Designing a nanobody against a bacterial Large polyvalent protein-associated domain-containing protein

The target sequence is: MVLEELLKHDETFRYQLLSRMVEDCNYYLGYGNRNTRDLWANDEWEQIEIMQALYESFPPEKKPEWLTPDDILGYGERMLTPLGEI

The starting nanobody, numbered sequentially rather than by an antibody scheme, is: QVQLVESGGGLVQAGGSLRLSCTASGYISNIRGMAWYRQAPGKERELVAAIFESGFTLYADSVKGRFTISRDNTKNTVSLQMDSLKPEDTAVYYCNALIRLPDSRRNEHFWGQGTQVTVSS

Computed backbone of the complex, before any changes:
């Protein structure tokens, strides 16, 4: 539902949201101490799902030069693994 | 009210294949995504693969090209096809799902009990 509505926005909105969400991931993994409140989506799973959908919504020539599919997969691997399983 | 049940684990020789299955049952409104994690003795649990409601899939680098996650759109079942298995794949594999309950406004994570996969050299 939320994802479908986000994809209806124009390219400028989707690009800016994707950029914001990547910055949120960097903070979450760094000084944000994995606090989900600092993620735009307020959840790790939804964050990664939305980021991928936004990325794929651009034609190849319009995809952000500063982001690759491997970057998004890397965020997913680091963010979706629960900590504290000791 | 919600249960995730894994199956398909076992012992296999290196190079072999296994197919894991996980079925979610109970009082469920929507499944937002499902994933497989694994944990080897003495190690932390790690993400293996995830499949989202949108159909997007995500794989750990260590299993790319060897494992395939899939979901049956008509069932609450996710599968993990594991090919070209290596001894390093030995672990307990856990199913996880992000589920929306009918009387809840939030998504919740549910875990299965785990299924052992052992790959002999």
């Amino acid at each position: 539902m939320v994802l479908e509505e986000l994809l209806k926005h124009d390219e400028t909105f989707r690009y800016q949201l994707l950029s914001r969400m990547v910055e949120d991931c960097n903070y979450y993994l760094g000084y944000g101490n994995r606090n989900t409140r600092d993620l735009w989506a307020n959840d790790e799973w939804e964050q990664i799902e939305i980021m991928q959908a936004l990325y794929e919504s651009f034609p190849p020539e319009k995809k952000p030069e500063w982001l690759t599919p491997d970057d998004i997969l890397g965020y997913g691997e680091r963010m979706l693994t629960p900590l504290g399983e000791i | 009210q919600v249960q995730l049940v894994e199956s398909g684990g076992g012992l296999v020789q290196a190079g072999g294949s296994l197919r894991l299955s996980c079925t979610a049952s109970g009082y469920i409104s929507n499944i937002r995504g499902m994933a497989w994690y694994r944990q080897a003795p003495g190690k932390e649990r790690e993400l293996v693969a995830a499949i989202f409601e949108s159909g997007f899939t995500l794989y750990a680098d260590s299993v790319k090209g060897r494992f395939t996650i899939s979901r049956d759109n008509t069932k609450n079942t996710v599968s993990l096809q594991m090919d070209s298995l290596k001894p390093e794949d030995t672990a307990v594999y856990y199913c996880n799902a992000l589920i929306r309950l009918p009387d809840s406004r939030r998504n919740e994570h549910f875990w299965g009990q785990g299924t052992q996969v052992t790959v002999s050299s």

Every structure and outcome here comes from prediction, and no affinity has been measured.

What happens when the starting design, our first reference, takes R32L in CDR1 and F52N in CDR2? The pair is predicted to impair binding severely, and the mutant has no dependable pose. In the reference, the binder's R32 forms salt bridges with the target's E46 and E49, while F52 rests against the target's W45, I48 and E49. Leucine cannot pair with an acid, and asparagine offers little of a ring's nonpolar surface. Either loss could be responsible, and neither edit is kept.

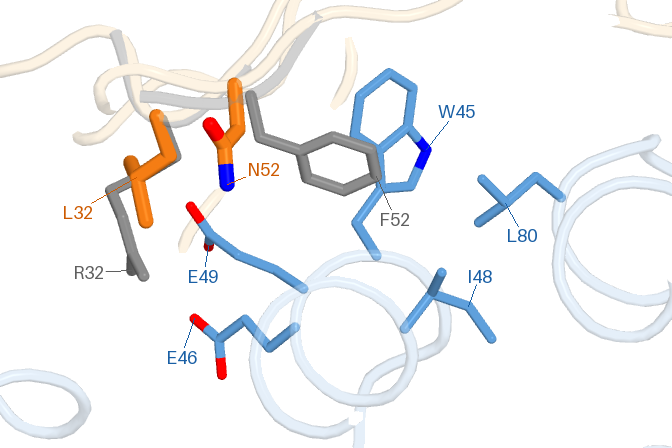
R32L and F52N, laid onto the earlier pose near target W45, E46, I48 and E49, with old side chains in gray, new ones in orange and target residues in blue. The close-ups each come from a single predicted structure, whose polar contacts are dashed; some don't hold up in repeat predictions, and the text doesn't count them.

How does the binder respond to S54N in CDR2 together with P102D in CDR3? The modelled interface improves, and this mutant becomes the reference. Position 54 keeps its backbone hydrogen bond to the target's E49, and the longer asparagine now also lies against that residue. Position 102 has no lasting contact as either proline or aspartate. The added packing is the visible explanation, although an effect of P102D on the loop cannot be excluded.

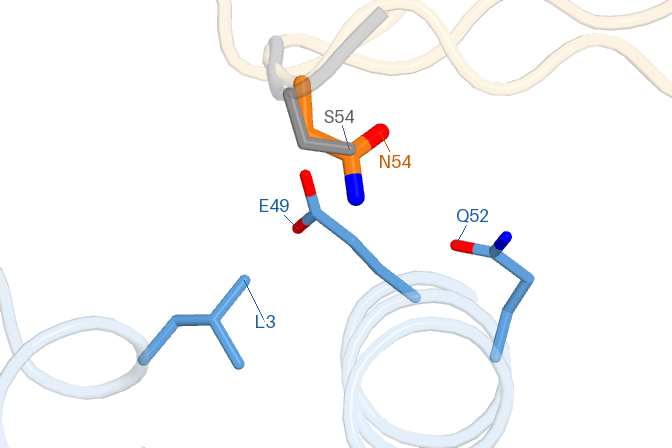
S54N beside target E49 and Q52.

What about A35Y in CDR1 combined with F52V? By the model, this mutant is much less likely to bind, and it cannot be placed reliably. The binder's A35 and F52 both normally touch the target's W45. Tyrosine may crowd the tryptophan where alanine fits, while valine is hydrophobic but has less reach than phenylalanine. The two effects cannot be separated, and the reference stands.

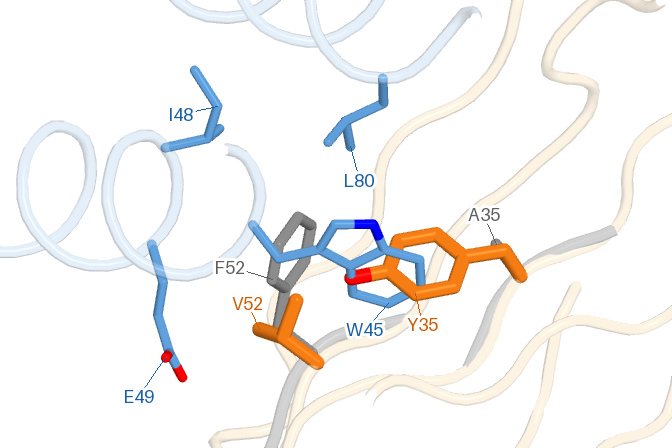
A35Y and F52V, laid onto the earlier pose near target W45, I48 and E49.

How do two conservative CDR2 edits, F52Y and E53D, fare? The modelled interface deteriorates, so both are dropped. The tyrosine still lies against the target's W45 and E49 and adds a hydrogen bond to the W45 backbone, but it loses contact with I48. The binder's E53 only grazes E49, and the shorter aspartate has no steady contact. The new hydrogen bond may be poor payment for lost hydrophobic packing, though E53D could also contribute.

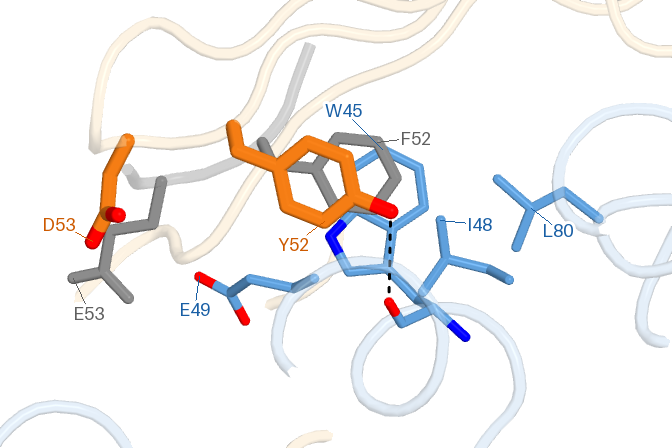
F52Y and E53D near target W45, I48 and E49.

What follows from F56L in CDR2 with N107H in CDR3? Together they are predicted to impair binding, and the reference is unchanged. The binder's F56 spans the target's Q52 and L73, whereas leucine here reaches only Q52. N107 hydrogen-bonds to the target's E46, and histidine makes no sustained contact in its place. Each edit gives something up, so neither can take the blame alone.

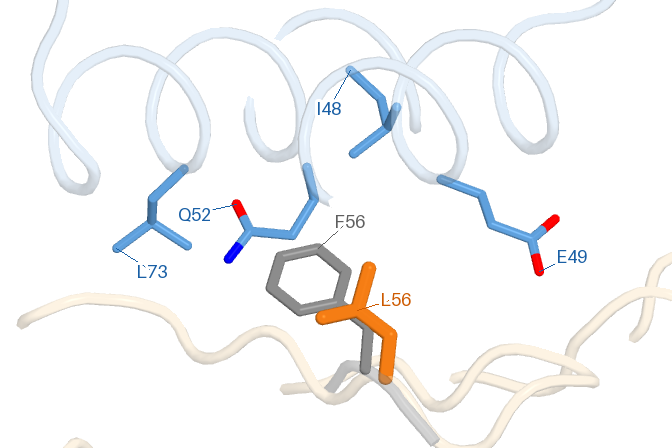
F56L near target Q52 and L73.

What does L58Q, in CDR2, do on its own? It leaves the binder less likely to bind, by the model, and is set aside. Like leucine, the glutamine sits against the target's L73 and G76, and it even adds a hydrogen bond to the L73 backbone. A likely reason for the decline is that this patch suits a nonpolar partner. An amide must shed water to sit there, and the hydrogen bond may not repay that cost.

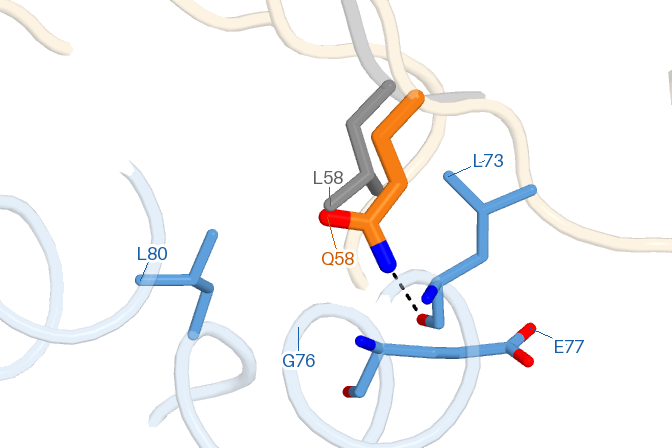
L58Q beside target L73 and G76.

What if M34I in CDR1 accompanies F52N and F56T? The predicted interface deteriorates sharply, with no trustworthy pose, and none of the edits survives. The binder's M34 only brushes the target's W45, but the two phenylalanines cover a stretch running from W45 and I48 to Q52 and L73. Replacing both rings with small polar groups plausibly removes much of the buried surface, although the role of M34I is unknown.

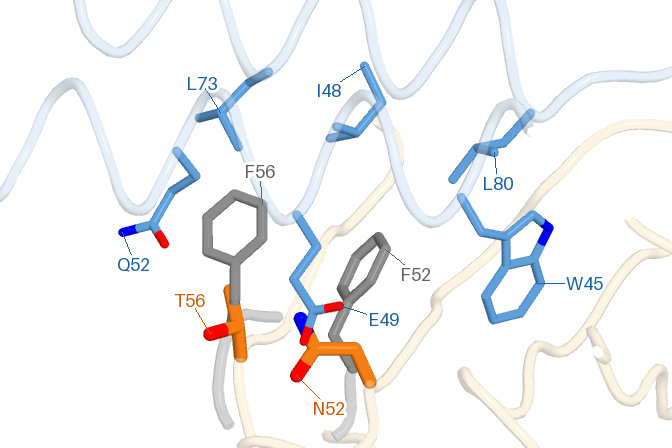
F52N and F56T, laid onto the earlier pose near target W45, I48, Q52 and L73.

With the target's acidic E49 close by, how does F52K fare alone? It is predicted to impair binding greatly and yields no credible pose, so F52 stays. Lysine could in principle pair with the acid, but it also puts a flexible, charged chain where a flat ring covers the target's W45 and I48. This single edit shows that position 52 matters. Together with the earlier mutants, it suggests that phenylalanine's shape and nonpolar character both count.

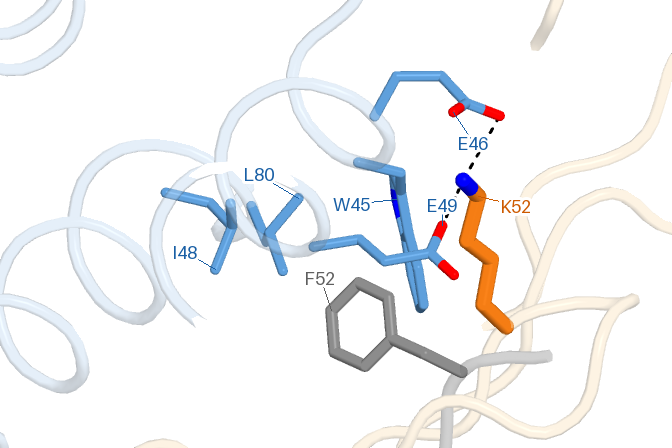
F52K near target W45, I48 and E49.

What is the effect of L98A in CDR3? The modelled interface improves greatly, and this mutant becomes the reference. Alanine still touches the target's W45, as leucine does, and the gains appear elsewhere. The binder's R100 forms a salt bridge with the target's E46, N107 settles against the target's D43, and the backbone of the binder's E53 hydrogen-bonds to E49. The smaller side chain probably lets the surrounding loops seat more closely around the tryptophan. A residue can touch the target and still be too large for its place.

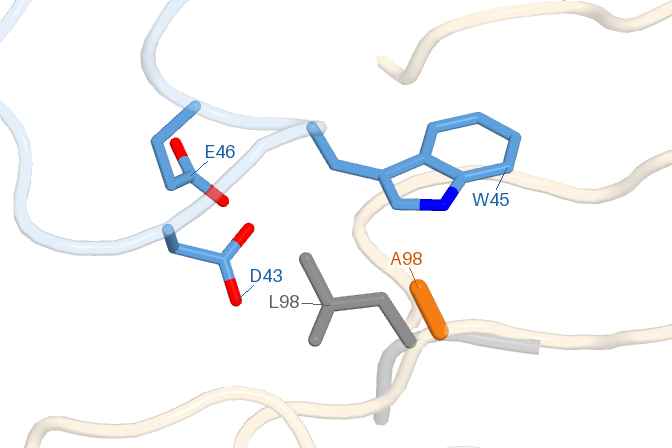
L98A near target D43, W45 and E46.

How does the new reference take G33L in CDR1 along with E53K and N54A? The mutant is far less likely to bind, by the model, and has no well-defined pose, so it is discarded. In the reference, G33 lightly touches the target's W45, while E53 and N54 both make backbone hydrogen bonds to the target's E49. The edits add bulk, reverse a charge and remove the asparagine's packing all at once. This mutant cannot tell us which matters most.

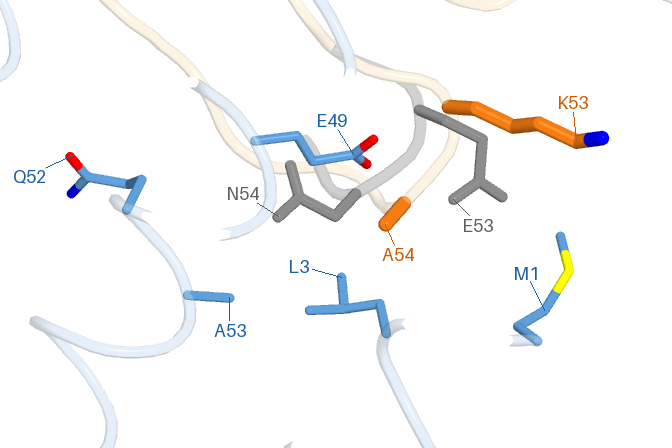
E53K and N54A near target E49 and Q52.

What does F56L do when it is the only edit? It is predicted to impair binding, and phenylalanine is retained. This time leucine reaches both of the target residues that the ring touches, Q52 and L73, but the backbone hydrogen bond from the binder's E53 to E49 disappears. The broader ring may fill the space better and help hold CDR2 in position. Touching the same residues does not guarantee the same fit.

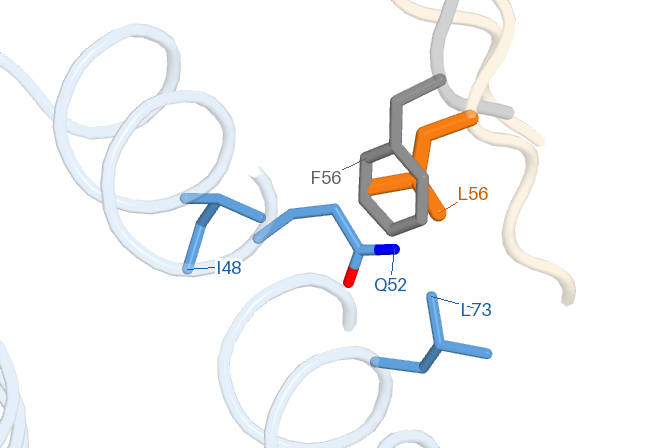
F56L near target I48, Q52 and L73.

What comes of combining R32K, F52W and N107T? The modelled interface deteriorates, and the reference stays. Lysine keeps the salt bridge to the target's E49 but merely lies against E46. Tryptophan preserves the ring's contacts with the target's W45, I48, E49 and L80 and adds a hydrogen bond to the W45 backbone. Threonine keeps the hydrogen bond to E46 but loses the one to D43, which the binder's H109 now supplies. Meanwhile, the binder's E53 and N54 lose their backbone bonds to E49. The larger ring may displace CDR2, but no edit is isolated here.

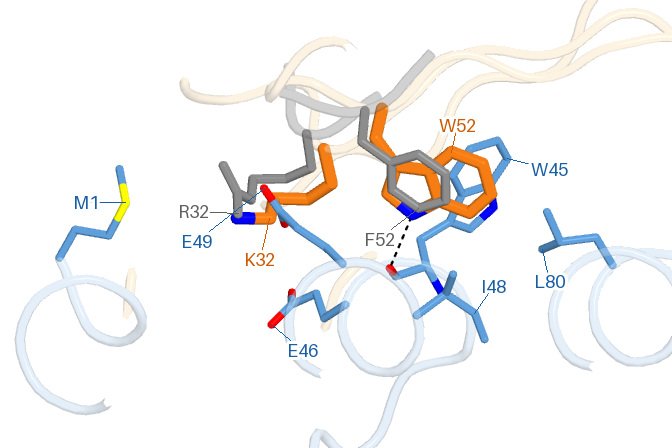
R32K and F52W near target W45, E46, I48 and E49.

And what of G33L by itself? The model makes this mutant much less likely to bind, so glycine stays. Leucine packs against the target's W45, which glycine scarcely reaches. However, the neighbouring R32 loses its salt bridges to the target's E46 and E49, and the binder's framework R45 loses contact with the target's P82. Added bulk, or the loss of glycine's backbone freedom, appears to shift the binder at a cost well beyond the local gain.

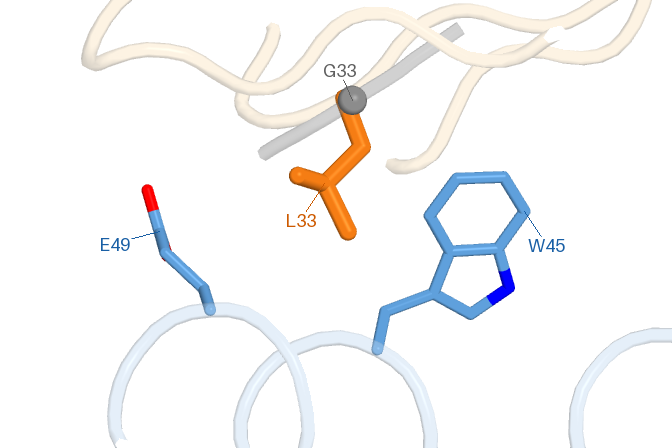
G33L near target W45 and E49.

How do I99A, L101E and H109L, all in CDR3, work together? They are predicted to improve binding, and all three pass into the reference. Positions 99 and 101 have no steady target contact before or after, and L109 only skims the target's W45, against which histidine packs. Elsewhere in the loop, D103 now meets the target's V2 and R106 meets its N42. The edited residues' own contacts do not explain the gain. A change in loop shape could, but no single edit can be credited.

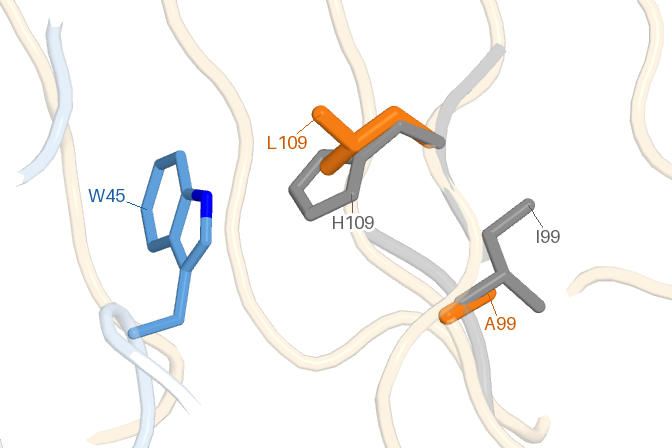
I99A and H109L, shown with target W45.

What happens if the arginines are redistributed through R32T, R100G and N107R? The modelled interface deteriorates markedly, and the edits are not kept. R107 does form a salt bridge with the target's E46, but N107's side-chain hydrogen bond to D43 goes. Threonine gives up R32's bridges to E46 and E49, and glycine gives up R100's bridge to E46. The binder's F52 gains contact with the target's L80, while D103 leaves V2. The new arginine apparently cannot replace the two that were removed.

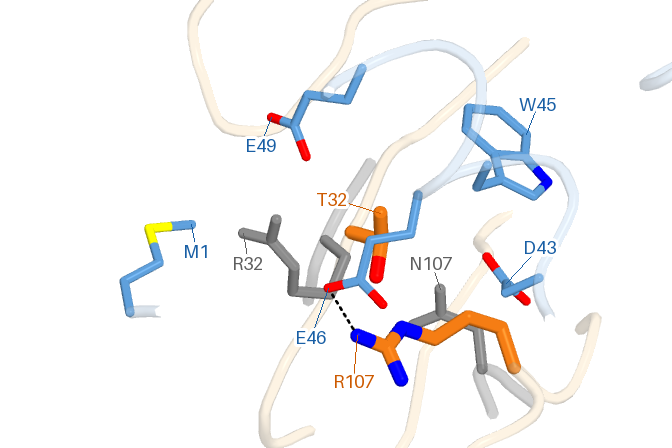
R32T and N107R near target D43, E46 and E49.

The binder's E53 lies near the target's like-charged E49, so what does E53K do alone? It is predicted to impair binding substantially, and glutamate remains. The lysine forms no salt bridge and hardly reaches E49, and the backbone hydrogen bond from position 53 is lost. Perhaps the loop's geometry matters more than the repulsion, or the lysine sits badly among the binder's own positive charges. The contacts do not settle this.

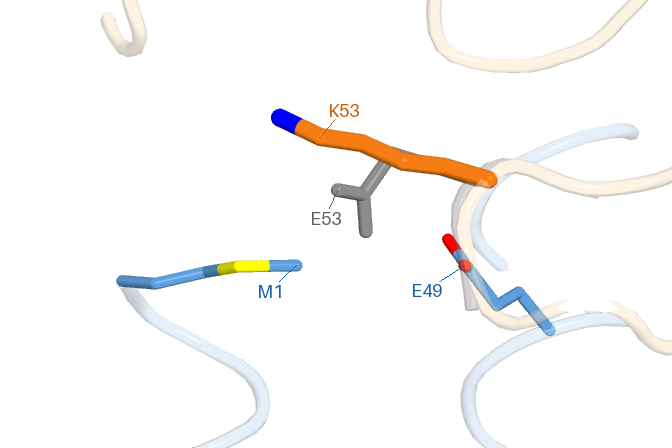
E53K near target M1 and E49.

The best design overall carries S54N, L98A, I99A, L101E, P102D and H109L. By the model it is far more likely to bind than the starting nanobody, and its interface is predicted with confidence.

Its sequence is: QVQLVESGGGLVQAGGSLRLSCTASGYISNIRGMAWYRQAPGKERELVAAIFENGFTLYADSVKGRFTISRDNTKNTVSLQMDSLKPEDTAVYYCNAAAREDDSRRNELFWGQGTQVTVSS

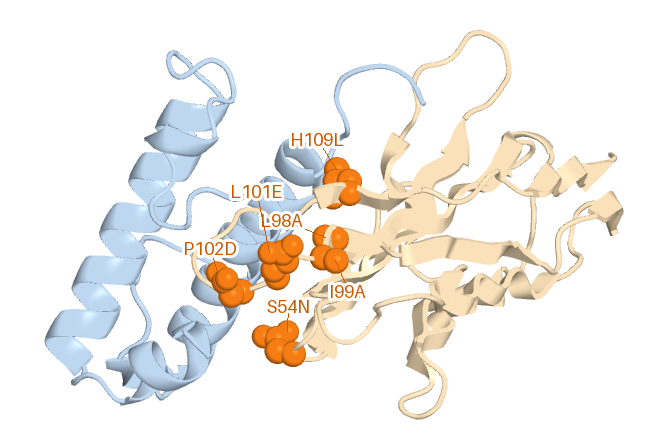
The whole final complex, with the target in pale blue, the binder in pale orange and side chains that differ from the start as orange spheres.

The predictions favor a binder that makes room for the target's W45, surrounding it with small residues at G33, A35, A50 and A98 and with the ring of F52, which also covers I48 and E49. Further along, they favor phenylalanine at binder position 56 against the target's Q52 and L73, and nonpolar leucine at 58 against L73 and G76. The framework's Y37, R45 and W111 meet the target's L80, P82 and I86, although no edit probes them.

For the target's acidic D43, E46 and E49, the favored design supplies arginines at binder positions 32 and 100, asparagine at 107, and backbone hydrogen bonds from E53 and N54. The predictions argue against bulk at 33 or 98, lysine at 52 or 53, and trading nonpolar packing for a polar contact. They favor edits that preserve the fit of the surrounding loops over those that gain a contact locally and lose others nearby.